User: The target is the putative HTH-type transcriptional regulator YybR, from Bacteria. The structures and the effects of every change are computed from models and interface scores, not measured by experiment.
Target sequence: MKTAKEGMISSDRHVEVTTPMAEDTVTAMNDGVDEWVANDFAGSCPVRDVLDRIGDKWSVLVILRLGRRTERFRQLLRAVDGISQRMLTVTLRGLERDGLVHREVQPTSPPTVEYSLTPLGQSLLSHITGLATWAVAQEADIKSARQDYDNKHDQA
Starting nanobody: EVQLVESGGGLVQTGGSLRLSCTASGSISDFLFIGWYRQVPGTQYELVAGINNDGRIEYEDSVKGRFTISRDNAKNTLYLQMNSLKPEDTGMYYCAGLDGGIIKFSWGQGTQVTVSS

Predicted complex (target, then binder):
């Protein structure tokens, strides 16, 4: 496996390719979603699934925080700036459902719930940090390209 | 924010060795990724060696077998042992990584390595 990773994590970037439908079908999302899923003959697309996870900024931020250590719900709520309690709950459930986060109830009084990355979650985190490393390495080239583009379009 | 301070750079002859150190002002174990980057003036930063969150180590192909990265969590220090140095290894070497406490990529000030032919 090559040690250099393609692309870096961007918590505020959403991959536009994660929009799965033809534009004409988006407006009927409630009724058409089940039919559209049934017509996806290829079944799952693991690349799209991963892009959807890393395109969700809350999921990425929670994974990054859990990369340090096991955390309780309120610790995560304080650590992930701007997340609501409802959104953190939804995010943690999705991460648990995907096998990326482990939820454990400690036998304290009152009971406490702790969250940690699973081995699968740790593996995904290493790729996310690879994306961050790439973004840092390419920053100067990206800025130069942006400046060149802006200079050409400002001459008008 | 955790500060990273490099040391151990200098002038060395081809074939020589240097050991770089990077001391963190906080817990180095909080980094989700930490490593050494180098830059030759006029070029982009190049990852030389890094340690991932799961302990997996990565090396740039051109330094494999010559450089060894390690860390001492108790001393909050990251090391780069550089052996069999070549003039191509000349550059500014930076300790850098993704600080998991603030979710920010942090850089040291750099230490110069110059390998004379």
Residues are numbered sequentially along each chain. The first design carries F105S, in CDR3 of the nanobody. What does swapping a large aromatic ring for a small polar side chain do?

Model: Predicted affinity decreases plainly, so the starting design stays the running best. There, the binder's Phe105 packs against Thr133 and Val136 on a target helix. The model finds no reliable pose for Ser105, so its contacts are unknown. A likely reason is that serine is too small and polar to replace the ring against Val136.

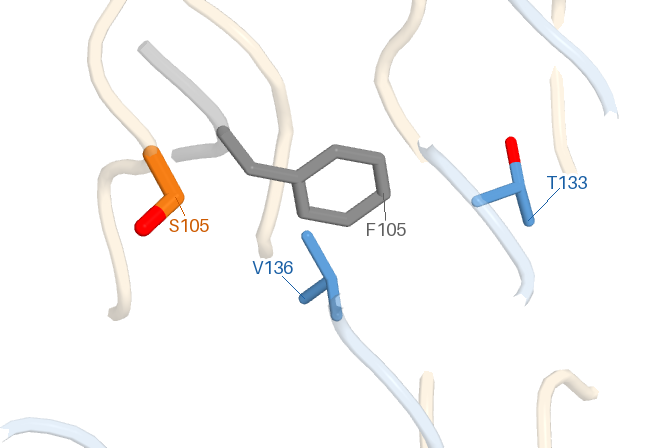
Close-up of F105S near target residues Thr133 and Val136, with the old side chain gray, the new one orange and the target's residues blue. The close-ups each come from a single predicted structure, whose polar contacts are dashed; a bond that most other predictions lack is treated as absent in the text.

User: The next design combines F33Y in CDR1, R56Y in CDR2 and I103N in CDR3. How does it fare?

Model: Computed binding goes down by a large margin, and none of the three is kept. In the running best, Phe33 packs on the target's Thr129 and Thr133, Arg56 only grazes Ser126, and Ile103 sits against Leu64 and Arg65. The model is unsure where the new side chains go. Exchanging greasy Ile103 for polar asparagine may hurt beside Leu64, but the three substitutions came together and the blame can't be divided.

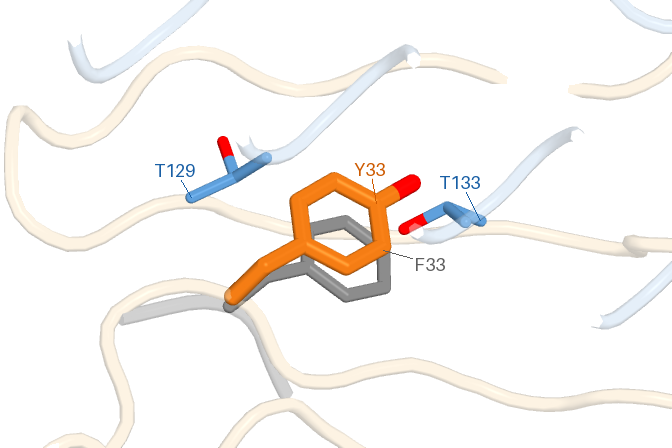
Close-up of F33Y near target residues Thr129 and Thr133.

User: Now G100D alone, which puts a negative charge in CDR3. Does the target welcome it?

Model: No, the design is far inferior by the score, and Gly100 stays. That glycine lies lightly against the target's Arg65 and Arg68, so an acid might have looked attractive there. No trustworthy pose emerges for Asp100, and the contacts don't show why the charge fails to help. One possibility is that the spot has no room for a side chain.

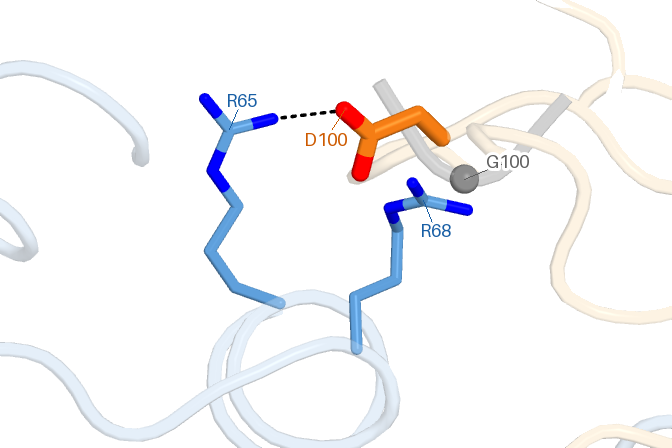
Close-up of G100D near target residues Arg65 and Arg68.

User: What about G100Y, a large aromatic side chain at the same place?

Model: This one is inferior too, plainly though not as severely as the largest drops, and the running best is unchanged. Gly100 makes only its light contact with Arg65 and Arg68, and the position of Tyr100 can't be modelled with confidence. Tyrosine's bulk fits the same tentative idea, that space is short here.

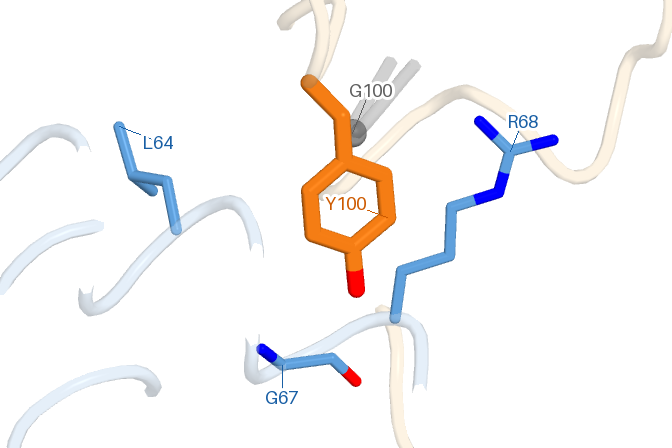
Close-up of G100Y near target residues Leu64, Gly67 and Arg68.

User: Next come S29W in CDR1 with N52P and N53Y in CDR2. What is the combined effect?

Model: Predicted affinity increases greatly, and all three substitutions are carried forward in a new running best. Before, Ser29 had no steady contact, Asn52 just brushed Ser126 and Thr129, and Asn53 had a hydrogen bond with Gln122 and packed on Leu125. Now Trp29 packs on the target's Arg68 and bonds to it through its own backbone. Tyr53 reaches across Gly67, Arg68, Gln122, Leu125 and Ser126, and its side chain hydrogen-bonds to the backbone of Gly67. Pro52 has no steady contact. Elsewhere, the binder's Asp30 gains a salt bridge with Arg69 and Leu32 now packs on Thr129. The two large aromatics probably help by covering more surface, though the shares of the three can't be separated here.

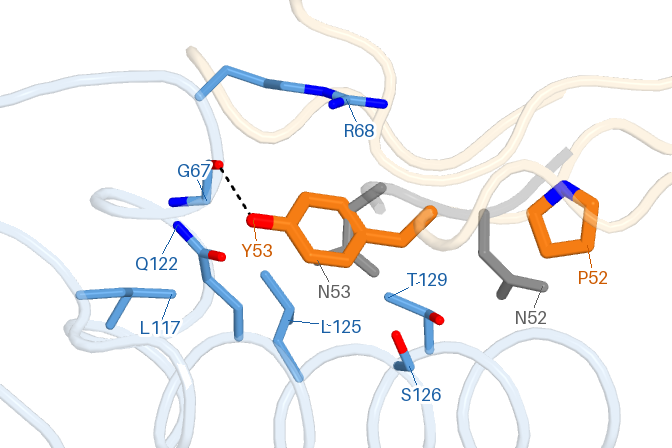
Close-up of N53Y and N52P near target residues Gly67, Arg68, Leu117, Gln122, Leu125, Ser126 and Thr129.

User: On that background, consider L32F in CDR1, Y53N in CDR2 and F105Y in CDR3. Up or down?

Model: Down, by a wide margin, and the running best stands. It has Leu32 nestled among Leu64, Gly67, Arg68, Leu125 and Thr129, Tyr53 in its broad contact, and Phe105 against Val136. No dependable pose is found for the variant. Losing Tyr53's large ring may be part of the cost, but this design can't isolate it.

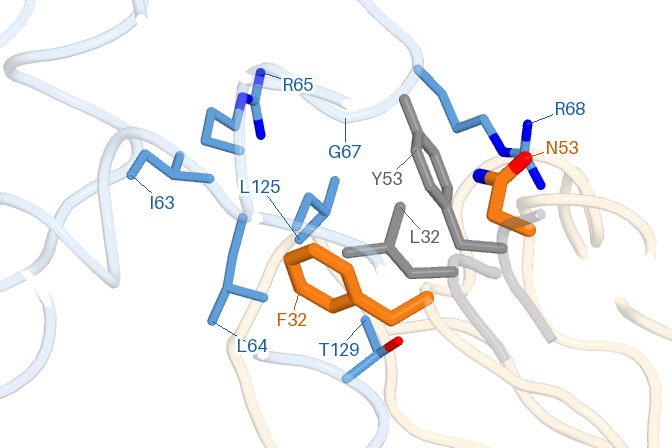
Close-up of Y53N and L32F, laid onto the earlier design's pose, near target residues Ile63, Leu64, Arg65, Gly67, Arg68, Leu125 and Thr129.

User: And L32Y with F33P, both in CDR1, plus G100M in CDR3?

Model: Computed binding goes down sharply, and nothing is carried forward. The design gives up Leu32 in its mostly greasy setting, Phe33 packed on Thr133, and Gly100, which lightly meets Leu64, Arg65 and Arg69. The new side chains have no settled placement. Proline lacks the aromatic ring of Phe33, which may matter, yet any of the three could be responsible.

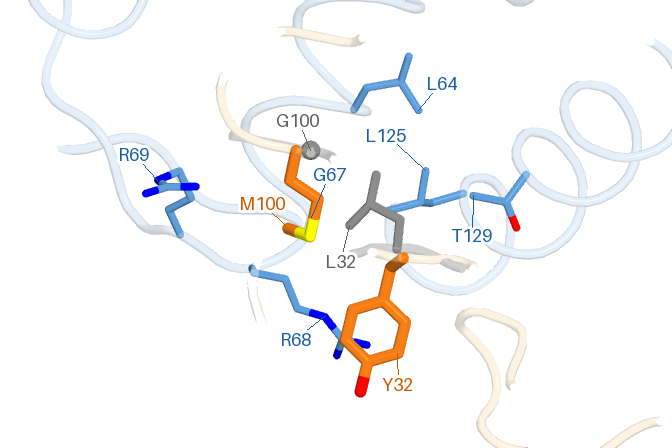
Close-up of L32Y and G100M, laid onto the earlier design's pose, near target residues Leu64, Gly67, Arg68, Arg69, Leu125 and Thr129.

User: Suppose L32M in CDR1 is joined by L98W and G101Q in CDR3. What then?

Model: The score puts this design far behind the running best, which remains in place. There, Leu32 holds its five-residue contact, Leu98 packs on the target's Thr129, and Gly101 bonds to Arg65 through its backbone. The model can't place the replacements reliably. Two of them add considerable bulk, which may not fit, but the result can't be pinned on any one.

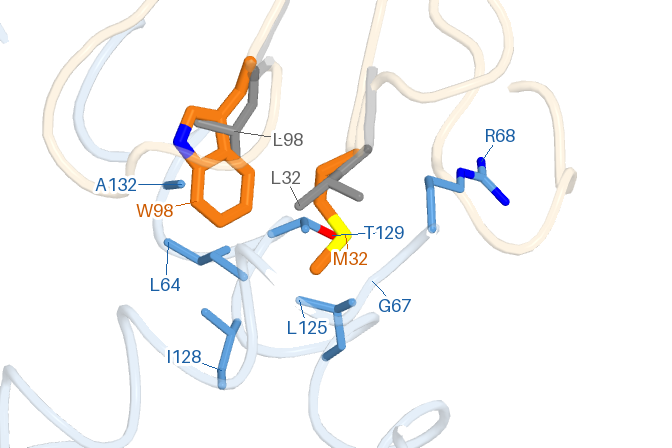
Close-up of L32M and L98W, laid onto the earlier design's pose, near target residues Leu64, Gly67, Arg68, Leu125, Ile128, Thr129 and Ala132.

User: D99N comes next, a single CDR3 substitution that removes a negative charge while nearly keeping the size. Does it matter?

Model: It does: predicted affinity increases plainly, and D99N joins the running best. Neither Asp99 nor Asn99 has a steady contact with the target, so the contacts don't explain the gain.

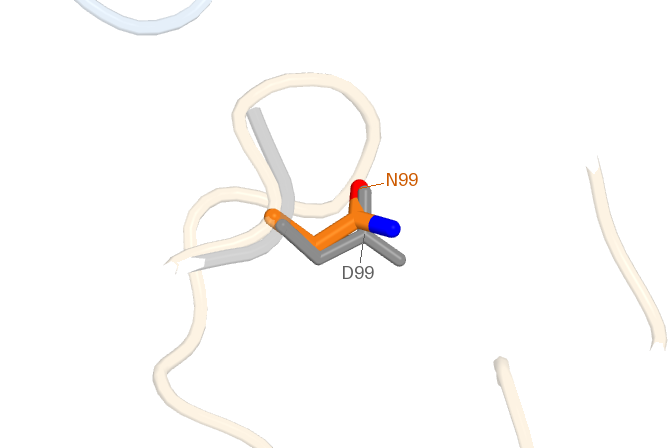
Close-up of D99N, with no target residue close enough to be drawn.

User: Now G100A, the smallest side chain that could be added at that CDR3 glycine. Is it tolerated?

Model: Not by the score, which falls a long way, so Gly100 is kept. The pose shifts: Ala100 just grazes Val60, Leu61 and Leu64, where Gly100 skimmed Leu64 and Arg65. The binder's Asp30 loses its salt bridge with Arg69, and Leu32 no longer packs on Gly67 or Arg68. Since even one methyl group goes with a large loss, lack of space is a reasonable inference.

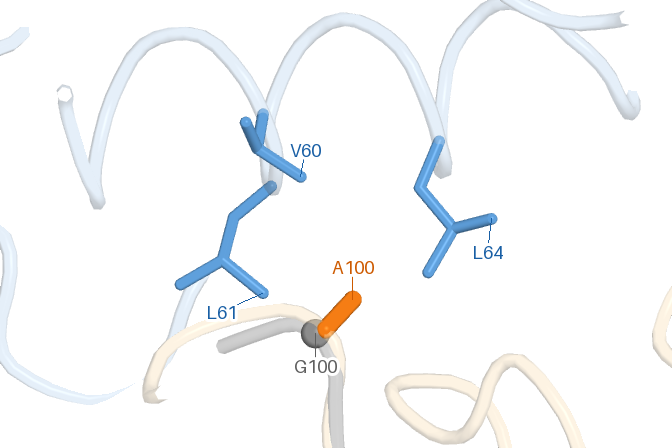
Close-up of G100A, with the old binder laid onto the new pose, near target residues Val60, Leu61 and Leu64.

User: L32I keeps the CDR1 side chain greasy and the same size, changing only its shape. Is that harmless?

Model: It is inferior by the score, a plain step down, and Leu32 stays. The binder adopts a different pose in which Ile32 packs on Leu64 and Ala132, without leucine's contacts to Gly67, Arg68, Leu125 and Thr129. Isoleucine's branching close to the backbone perhaps suits this spot less well.

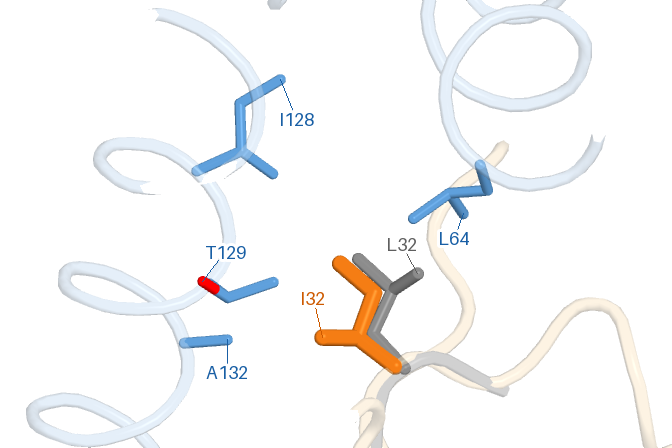
Close-up of L32I, with the old binder laid onto the new pose, near target residues Leu64, Ile128, Thr129 and Ala132.

User: What do F31N and L32G in CDR1 do alongside Y53W in CDR2?

Model: Together they bring a large drop in computed binding, and the running best is untouched. Phe31 had only slight contact with Arg68, whereas Leu32 and Tyr53 both had extensive ones. The variant's own contacts can't be read with confidence. Glycine leaves nothing to fill Leu32's place, a plausible cost, but tryptophan at 53 isn't tested cleanly.

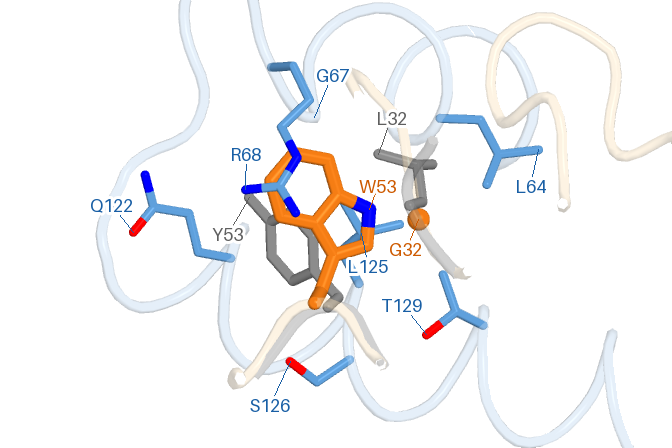
Close-up of Y53W and L32G, laid onto the earlier design's pose, near target residues Leu64, Gly67, Arg68, Gln122, Leu125, Ser126 and Thr129.

User: Y53N, alone this time, returns that CDR2 position to its starting residue. What is the effect?

Model: Predicted affinity decreases greatly, so Tyr53 is retained. Asn53 packs on Leu125 and hydrogen-bonds to Ser126, but the contacts with Gly67, Arg68 and Gln122 are gone. Leu32 also stops packing on Thr129, while the binder's Gln44 gains a hydrogen bond to Asp141. Asparagine is probably too small to span what tyrosine covers. This isolates Tyr53 as important in the present background.

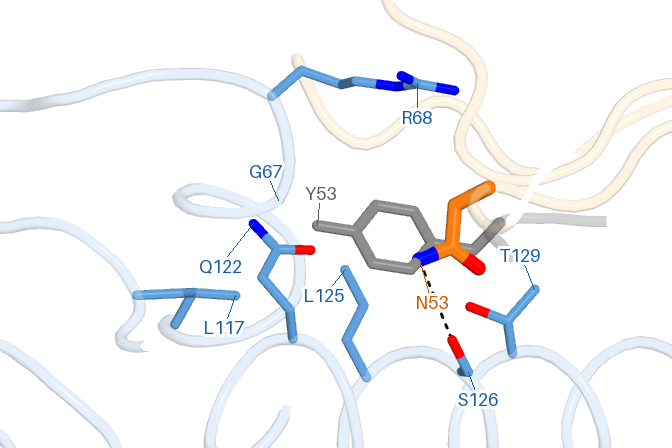
Close-up of Y53N near target residues Gly67, Arg68, Leu117, Gln122, Leu125, Ser126 and Thr129.

User: Would Y53R, long but positively charged, do the job?

Model: By the score it is far inferior, and Tyr53 holds its place. Arg53 packs on the target's Arg68 and hydrogen-bonds to its backbone, but contact with Gly67, Gln122, Leu125 and Ser126 disappears. Trp29 loses both its contacts with Arg68, and Asp30 trades its salt bridge with Arg69 for one with Arg68. Placing like charges side by side is a likely penalty.

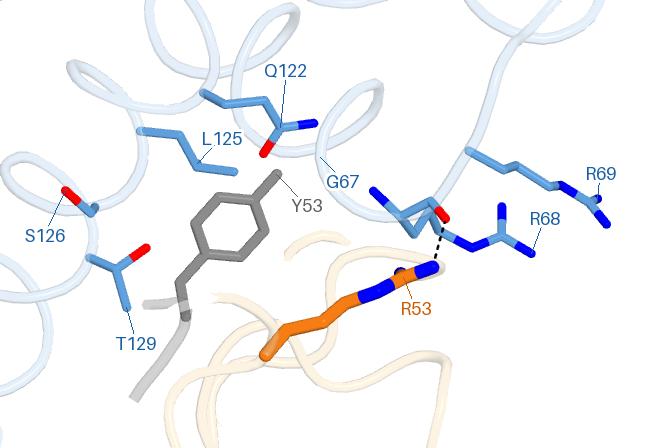
Close-up of Y53R near target residues Gly67, Arg68, Arg69, Gln122, Leu125, Ser126 and Thr129.

User: Then D30T in CDR1 with I103R and F105Y in CDR3?

Model: Computed binding goes down heavily, and none is adopted. The pose is different. Thr30 has no steady contact, where Asp30 had its salt bridge with Arg69. Arg103 moves to Ser126, Thr129 and Gly130, away from the Leu64, Arg65 and Val80 that Ile103 packed on. Tyr105 hydrogen-bonds to the backbone of Gly67 and Arg68, leaving Val136. New hydrogen bonds evidently don't rescue the score; losing Asp30's charge may contribute, but the changes are entangled.

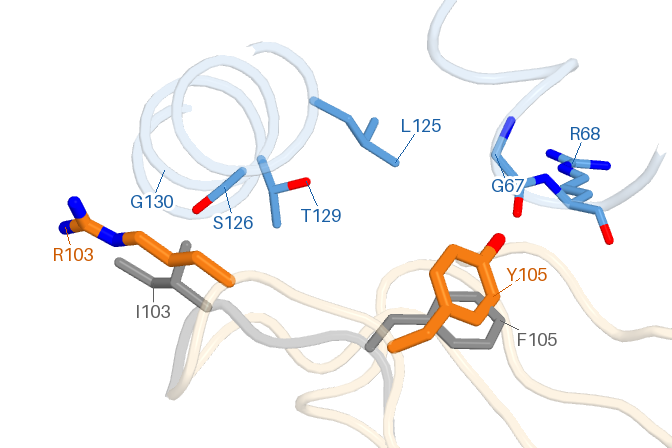
Close-up of I103R and F105Y, with the old binder laid onto the new pose, near target residues Gly67, Arg68, Leu125, Ser126, Thr129 and Gly130.

User: D30R by itself reverses the charge at that CDR1 position. How does it score?

Model: Far lower than the running best, so Asp30 remains. Its salt bridge with the target's Arg69 vanishes, and in a different pose Arg30 packs on Leu61. A positive side chain facing an arginine-rich patch would be expected to suffer repulsion.

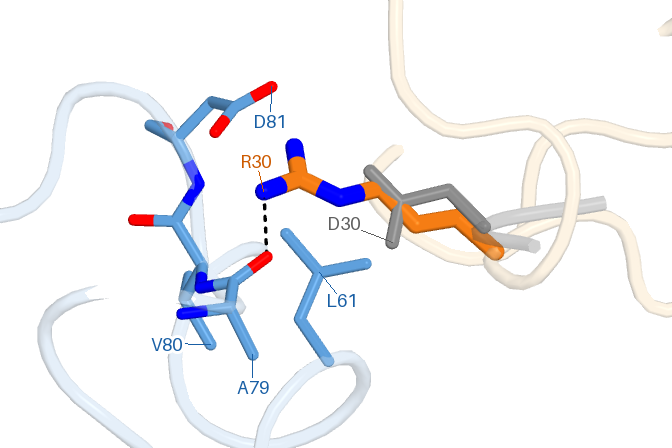
Close-up of D30R, with the old binder laid onto the new pose, near target residues Leu61, Ala79, Val80 and Asp81.

User: What about D30N and F33K in CDR1 with F105L in CDR3?

Model: Another large decrease in predicted affinity, with no change to the running best. Asp30's salt bridge with Arg69, Phe33's packing on Thr133 and Phe105's on Val136 are all put at risk, and the model offers no firm pose for the replacements. Asparagine can't form a salt bridge, which may account for some of the loss, but not provably.

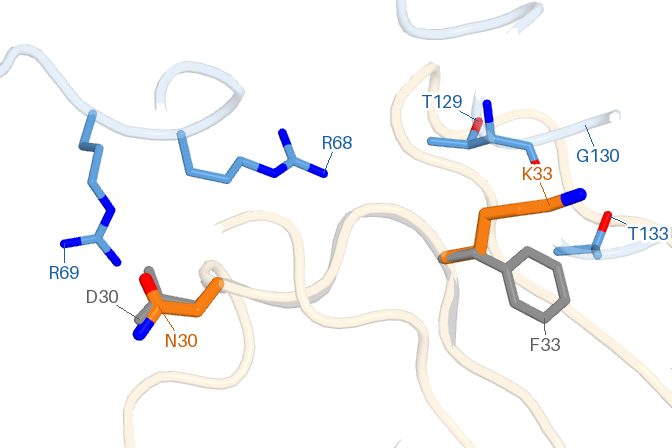
Close-up of D30N and F33K, laid onto the earlier design's pose, near target residues Arg68, Arg69, Thr129, Gly130 and Thr133.

User: And F31Y in CDR1, Y53D in CDR2 and F105N in CDR3?

Model: This design is also far inferior by the score, and the running best stands. Phe31 merely brushes Arg68, but Tyr53 and Phe105 carry real contacts, and where their replacements sit is uncertain. Two aromatic rings give way to small polar or charged groups, a probable loss of packing, though the shares remain unknown.

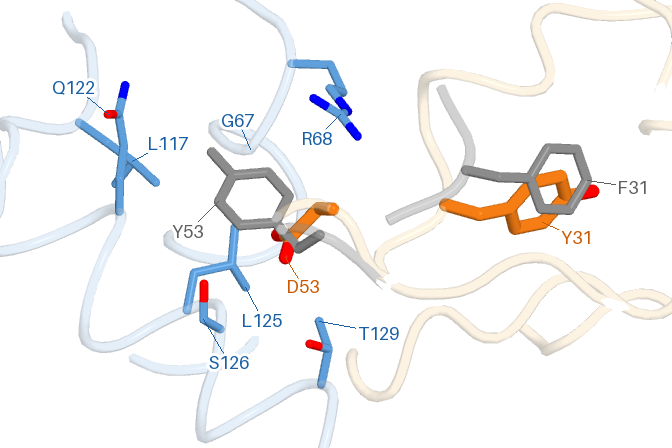
Close-up of Y53D and F31Y, laid onto the earlier design's pose, near target residues Gly67, Arg68, Leu117, Gln122, Leu125, Ser126 and Thr129.

User: Which design comes out best overall?

Model: The one carrying S29W + N52P + N53Y + D99N. Its predicted affinity is far above the start's, and its modelled interface is held with moderate confidence.
Best design: EVQLVESGGGLVQTGGSLRLSCTASGSIWDFLFIGWYRQVPGTQYELVAGIPYDGRIEYEDSVKGRFTISRDNAKNTLYLQMNSLKPEDTGMYYCAGLNGGIIKFSWGQGTQVTVSS

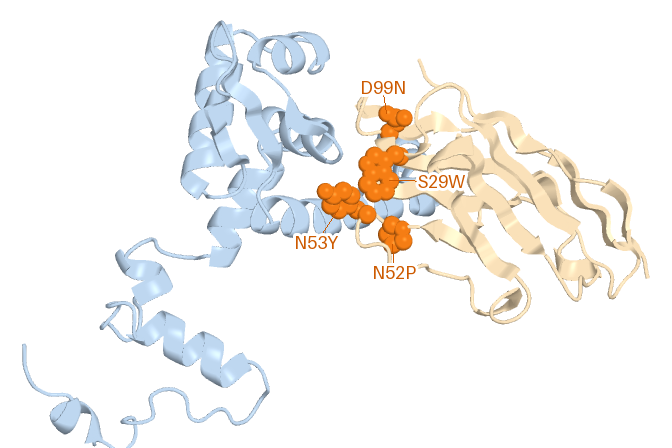
The whole final complex, with the target pale blue, the binder pale orange and the side chains that differ from the start shown as orange spheres.

User: What, then, does this target want from a binder?

Model: The predictions favor a large, neutral aromatic at 53: tyrosine spans Gly67 to Ser126, while asparagine and arginine alone both fall far behind. They favor an acid at 30 to meet Arg69, and reversing that charge costs a lot. Position 32 wants leucine, since even isoleucine is worse, and 100 wants glycine, since alanine, aspartate and tyrosine each lose.

At 105, phenylalanine suits Val136 better than serine does; the other replacements there were tried only in combination. Greasy side chains at 33, 98 and 103, and glycine at 101, look worth keeping for their contacts, but no single substitution tests them. Trp29 makes promising contact with Arg68, yet it arrived together with Pro52 and Tyr53, so its own value, like proline's, is unproven. Asn99 helps for reasons the contacts don't reveal.

What to avoid, then, is added positive charge near Arg68 and Arg69, any side chain at 100, and small polar replacements where Tyr53 or Phe105 packs.